Researcher: The target is a CHAD domain-containing protein from Chloroflexota.

Target sequence: MARVIPIAQRISKARALMQKARDLPLPAEQGWLDFSYAANVRDILRQARDLLKFIQFMPNASAEAKREVEDLLLEINRAEKEILHKS

Starting minibinder: SQEEALLKAAKELIKALKKYEGSKEALKEALNEVARVVSMALAGTITEKIMKSSFSKIVRIIRKELPPKKAKKVLFKLVDAFAEAYLVMKKNQQ

Backbone model:
Amino acid sequence: MARVIPIAQRISKARALMQKARDLPLPAEQGWLDFSYAANVRDILRQARDLLKFIQFMPNASAEAKREVEDLLLEINRAEKEILHKS
Amino acid sequence: SQEEALLKAAKELIKALKKYEGSKEALKEALNEVARVVSMALAGTITEKIMKSSFSKIVRIIRKELPPKKAKKVLFKLVDAFAEAYLVMKKNQQ
Repeated sequence: MARVIPIAQRISKARALMQKARDLPLPAEQGWLDFSYAANVRDILRQARDLLKFIQFMPNASAEAKREVEDLLLEINRAEKEILHKS
Repeated sequence: SQEEALLKAAKELIKALKKYEGSKEALKEALNEVARVVSMALAGTITEKIMKSSFSKIVRIIRKELPPKKAKKVLFKLVDAFAEAYLVMKKNQQ
């Protein structure tokens, strides 16, 4: 069996990655048009999603953890929209 | 690959050309600029500076030629294509 990071640690790291994306230096002009900034934001948020995406299917994950992950995945989608679209 | 990601930008510009009722010369210029950048990716001469300079030129053309809402829709898709190519370029440098 491959080594498994604890579910709580995956959630904590995903939240830290969301904050890292929010903390990236803003470009001087319209951020949504800066493709390198957009690339960095999307890659960080992809890493956050990757930590979370299989928790839904884990038999040892509690119902509470699965609900928290569902909410967090929605929050990541909103963060991406907010960071890149500014609306 | 870098060139495959950038060809998605060409695809989006072709879609915009099919729907555009005015003179197509400027939109064809934007498409030619994407084709130039694809050639540089294939030749291994593409750089971040080249991508940013070319993208800036394409943005200027799209904003001038398309209504603001259509321009923004097209530009979001072009950003996605260039962002993908940028990540591939950065990984290839490692």

Modeller: Every structure and binding outcome here comes from computation, not from experiment.

Researcher: The first round is L75W, in binder helix 4, where the leucine rests against target W32 and L33. What happens?

Modeller: It scores below the starting design, which remains the parent. W75 touches target W32 and hydrogen-bonds to its backbone, but leaves L33. The pose shifts, separating binder F76 from target W32 and binder V79 from target L33. The indole is probably too bulky here.

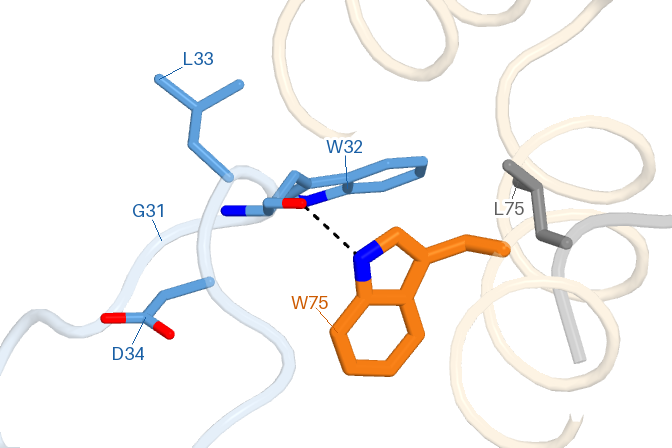
L75W beside target W32 and L33, with the old side chain gray, the new one orange and target residues blue. These views use one predicted model apiece and draw its polar contacts as dashes; some don't hold up in repeat predictions, and the text doesn't count them.

Researcher: Binder F76 lies against target W32 and H85. How does F76M fare?

Modeller: It scores about level with the parent and is not kept. M76 holds on to target W32 but loses H85, while binder V79 picks up W32. Those changes may offset each other.

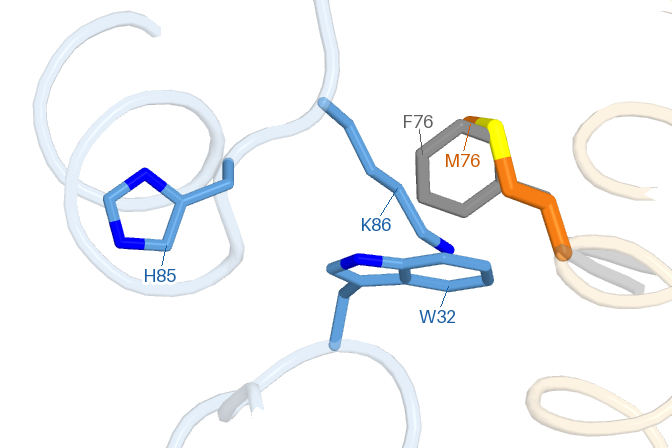
F76M with target W32, H85 and K86.

Researcher: What about F82Q, replacing a helix 4 ring that meets target F35?

Modeller: The design is predicted to bind far more weakly, and no reliable pose emerges. Target F35 likely needs a hydrophobic partner here, which a polar amide cannot supply.

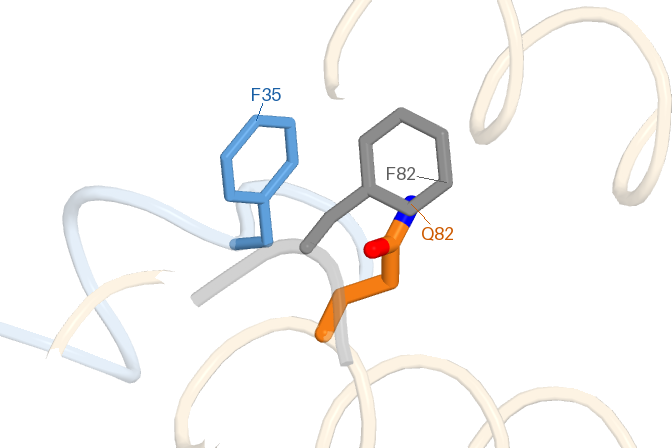
F82Q beside target F35.

Researcher: Next come F55L, F82L and L87K together. F55, in helix 3, and F82 both touch target F35, while L87 touches target A39 and D43.

Modeller: That scores far below the parent, with the binder's placement left uncertain. Removing both rings may hollow out the pocket for target F35, but the lysine could also contribute.

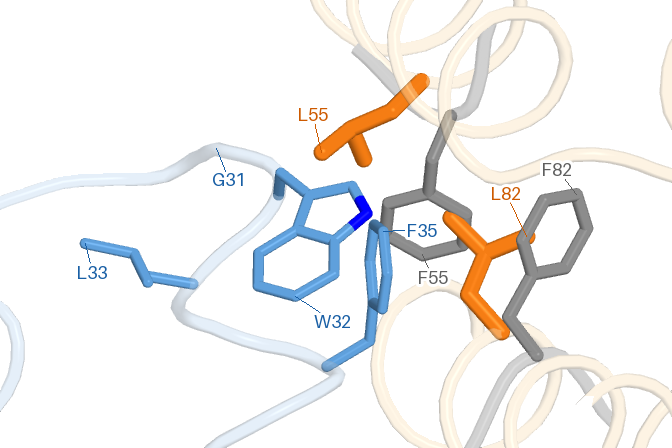
F55L and F82L near target W32, L33 and F35.

Researcher: And E48Q, F55H and L87M? Binder E48, in helix 3, has no stable partner on the target. F55 meets target F35, and L87 meets A39 and D43.

Modeller: Predicted binding is essentially unchanged, so the parent stays. H55 touches target L33 and F35 and hydrogen-bonds to the L33 backbone. M87 keeps the leucine's contacts, Q48 stays unengaged, and binder E84 gains a salt bridge to target R42. Losses may cancel the gains: binder V59, R63 and V79 part from target L33, Q30 and F35, respectively.

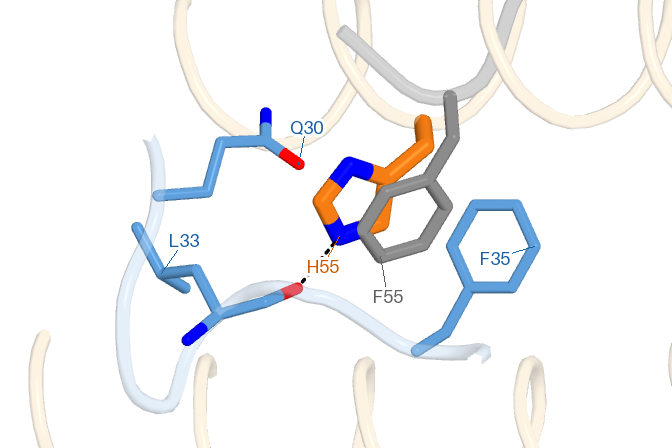
F55H with target Q30, L33 and F35.

Researcher: What does F76I do in place of the ring against target W32 and H85?

Modeller: It makes little difference to the score and is set aside. I76 reaches both target residues, suggesting that this packing does not require an aromatic ring.

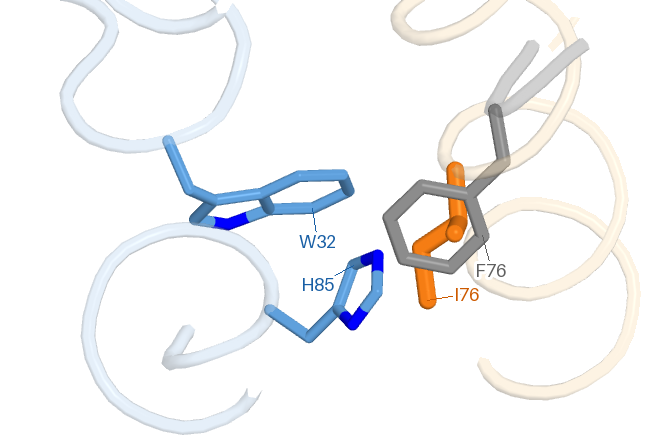
F76I beside target W32 and H85.

Researcher: Now L6F, S56R and F76R. Binder L6 in helix 1 and S56 in helix 3 make no lasting target contact, while F76 touches target W32 and H85.

Modeller: The result is roughly a tie, and the parent stands. F6 and R56 remain unengaged. R76 keeps both contacts and adds a hydrogen bond to target H85, so this position appears to tolerate even a charge.

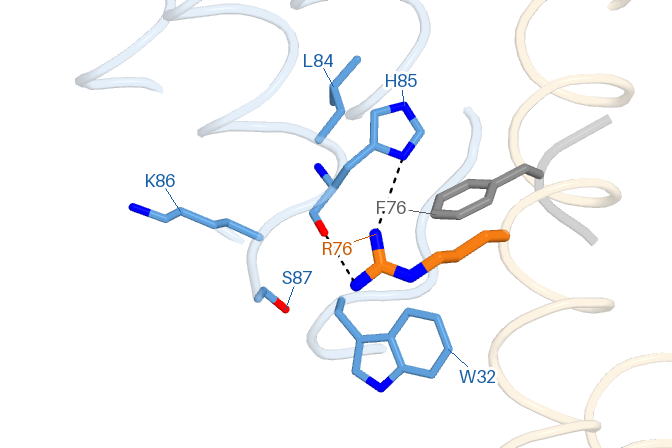
F76R among target W32, L84, H85 and K86.

Researcher: What about A5D, S54A and F55H? Binder A5 in helix 1 and S54 in helix 3 lack consistent target contacts, and F55 sits against target F35.

Modeller: This design is predicted to bind more tightly and becomes the parent, with all three swaps. H55 touches target L33 and F35 and bonds to the L33 backbone, while binder E84 pairs with target R42. Neither D5 nor A54 engages steadily. Histidine offers both a flat ring and a hydrogen bond, but it made the same contacts earlier without a gain. The contacts don't explain the difference, and no single swap earns the credit.

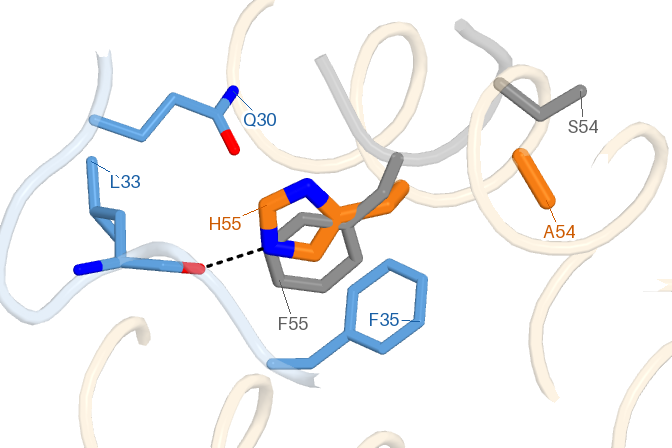
F55H and S54A with target Q30, L33 and F35.

Researcher: On that parent, take L75F, D80S and L87I. L75 touches target W32 and L33, D80 forms a salt bridge with target R42, and L87 touches target A39.

Modeller: The score falls far below the parent's, and there is no trustworthy pose to inspect. Crowding at position 75 and loss of the acid at 80 are plausible causes, though the isoleucine cannot be excluded.

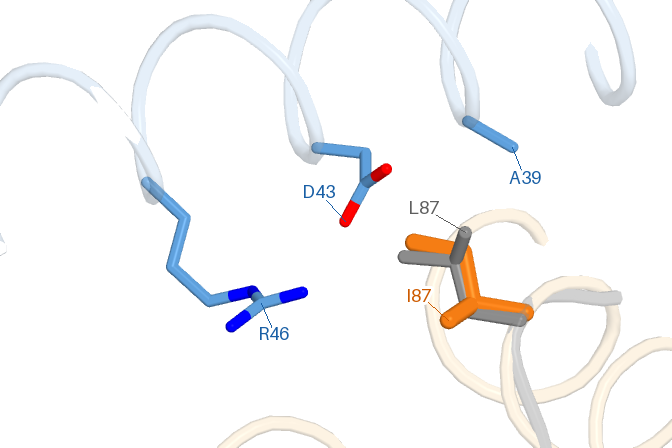
L87I near target A39, D43 and R46.

Researcher: F82Y adds a hydroxyl to the binder ring that meets target F35. What follows?

Modeller: It is predicted to bind more weakly, so F82 stays. Y82 still touches target F35, so the contacts give no explanation. Perhaps the hydroxyl is costly in a nonpolar environment, which would fit the glutamine result.

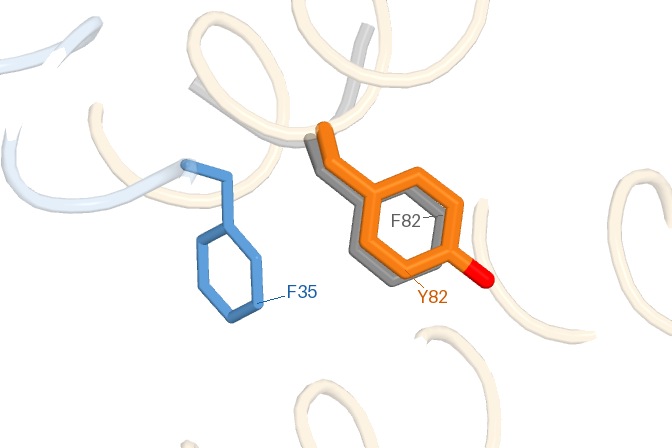
F82Y beside target F35.

Researcher: How about D80E, lengthening the binder acid paired with target R42?

Modeller: It scores about the same and is not carried forward. E80 retains the salt bridge, suggesting that charge matters more here than exact reach.

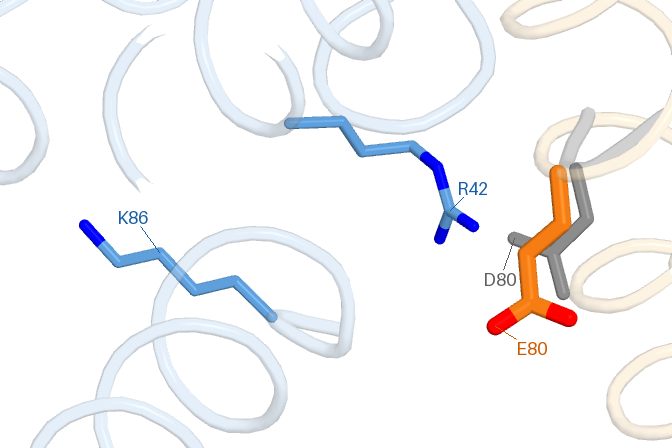
D80E with target R42 and K86.

Researcher: What does L75W do on the current parent, where the leucine still lies against target W32 and L33?

Modeller: Here it is predicted to bind far more weakly, with no dependable placement on the target. Tryptophan has now scored lower in two backgrounds, which supports the idea that space is limited.

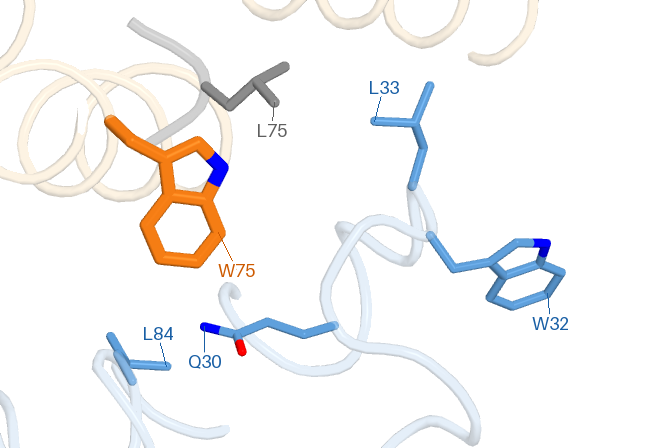
L75W near target Q30, W32, L33 and L84.

Researcher: Next is F76H, at the binder ring touching target W32 and H85.

Modeller: It scores above the parent and takes its place. H76 keeps both contacts, reaches target K86 and hydrogen-bonds to the H85 backbone. Binder E84 also settles against target R42. A compact ring that both packs and bonds to the backbone probably explains the gain, since methionine, isoleucine and arginine lack that combination.

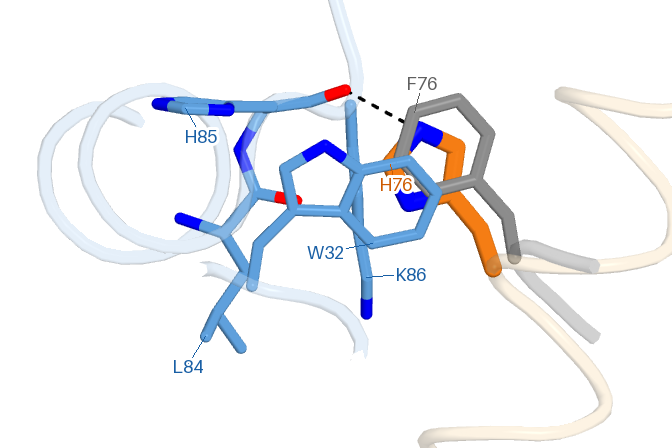
F76H among target W32, L84, H85 and K86.

Researcher: Then D5L, Y20E and H76N. In this parent, binder D5 forms a salt bridge with target R46, and Y20 in helix 1 has no regular target contact. H76 touches target W32, H85 and K86 and bonds to the H85 backbone.

Modeller: Predicted binding is much weaker. N76 still bonds to the target H85 backbone and has a backbone hydrogen bond with K86, but the ring's packing disappears. L5 loses target R46, E20 stays unengaged, and binder H55 loses its bond to target L33. Hydrogen bonds may be a poor substitute for packing, though any of the three swaps could contribute.

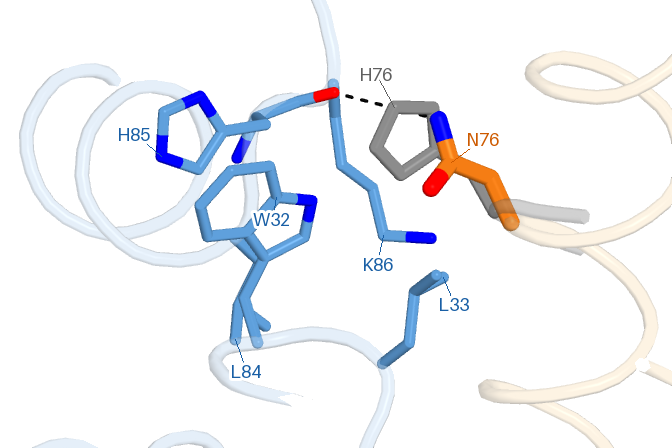
H76N with target W32, H85 and K86.

Researcher: Binder A83, in helix 4, sits against target A38 and A39. What comes of A83T?

Modeller: It lands far below the parent. T83 hydrogen-bonds to the target F35 backbone and touches A39 and R42. However, binder D80 and E84 stop packing against target R42, and binder L87 leaves target D43. The branched side chain likely disturbs a close fit between helices, costing more than the new bond returns.

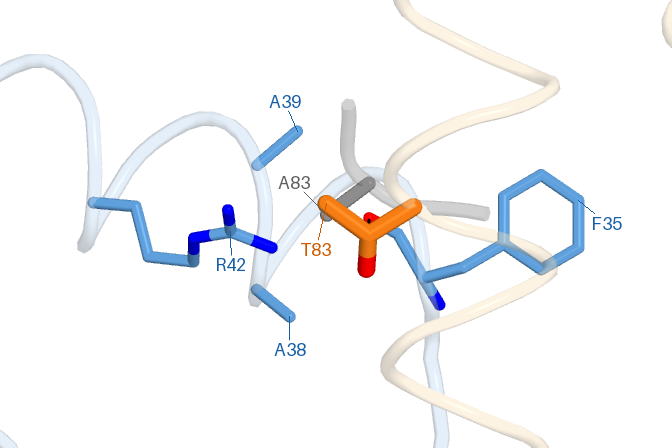
A83T among target F35, A38, A39 and R42.

Researcher: And D5S alone, removing the binder acid that pairs with target R46?

Modeller: The score hardly moves, and the parent keeps D5. S5 only grazes target R46, but binder Q2 gains a hydrogen bond to it. The salt bridge seems dispensable, perhaps because Q2 compensates.

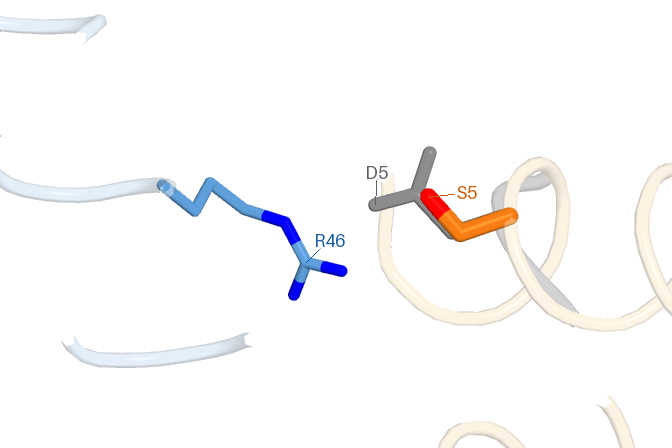
D5S beside target R46.

Researcher: What about L75F, D80N and F82N? L75 touches target W32 and L33, D80 lies against target R42 and forms salt bridges with R42 and K86, and F82 meets target F35.

Modeller: Together they score far below the parent, and the pose is too uncertain to read. Added bulk at 75, lost charge at 80 and a polar group at 82 could each be responsible. The last echoes F82Q, which caused a large predicted loss alone.

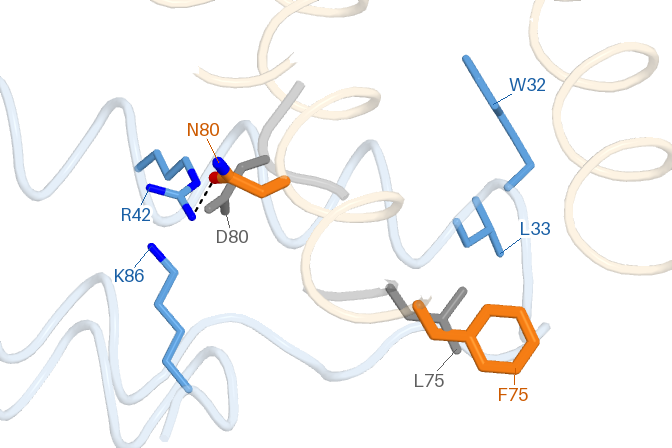
D80N and L75F with target W32, L33, R42 and K86.

Researcher: Which design comes out best overall?

Modeller: The one carrying A5D, S54A, F55H and F76H. It is predicted to bind far more tightly than the start, and its interface is modelled with confidence.

Final sequence: SQEEDLLKAAKELIKALKKYEGSKEALKEALNEVARVVSMALAGTITEKIMKSAHSKIVRIIRKELPPKKAKKVLHKLVDAFAEAYLVMKKNQQ

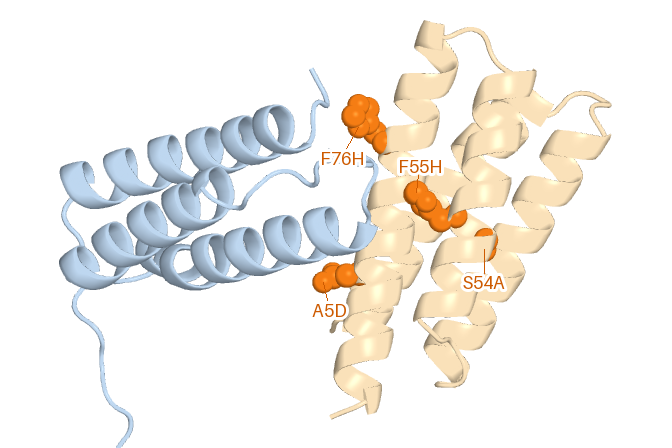
The whole final complex, with the target pale blue, the binder pale orange and side chains that differ from the start as orange spheres.

Researcher: So what does this target want from a binder?

Modeller: The predictions favor a snug, mostly nonpolar cradle formed by binder helices 3 and 4. Binder M51, K52, H55, F82 and Y86 surround target F35, while binder K72, L75, H76 and V79 cover the target loop bearing W32 and L33. Among the residues tried, they favor phenylalanine at 82, leucine at 75 and a small alanine at 83, facing target A38 and A39.

They also favor histidine where a ring can pack while bonding to the target's loop backbone. That is clearest at binder position 76, and less certain at 55, where it never appears as a lone swap. Binder acids at 80 and 84 complement target R42, R46 and K86, with either aspartate or glutamate serving at 80.

The predictions argue against tryptophan at 75, polar groups at 82 and threonine at 83. An added hydrogen bond appears to be a poor trade when it disrupts the surrounding packing.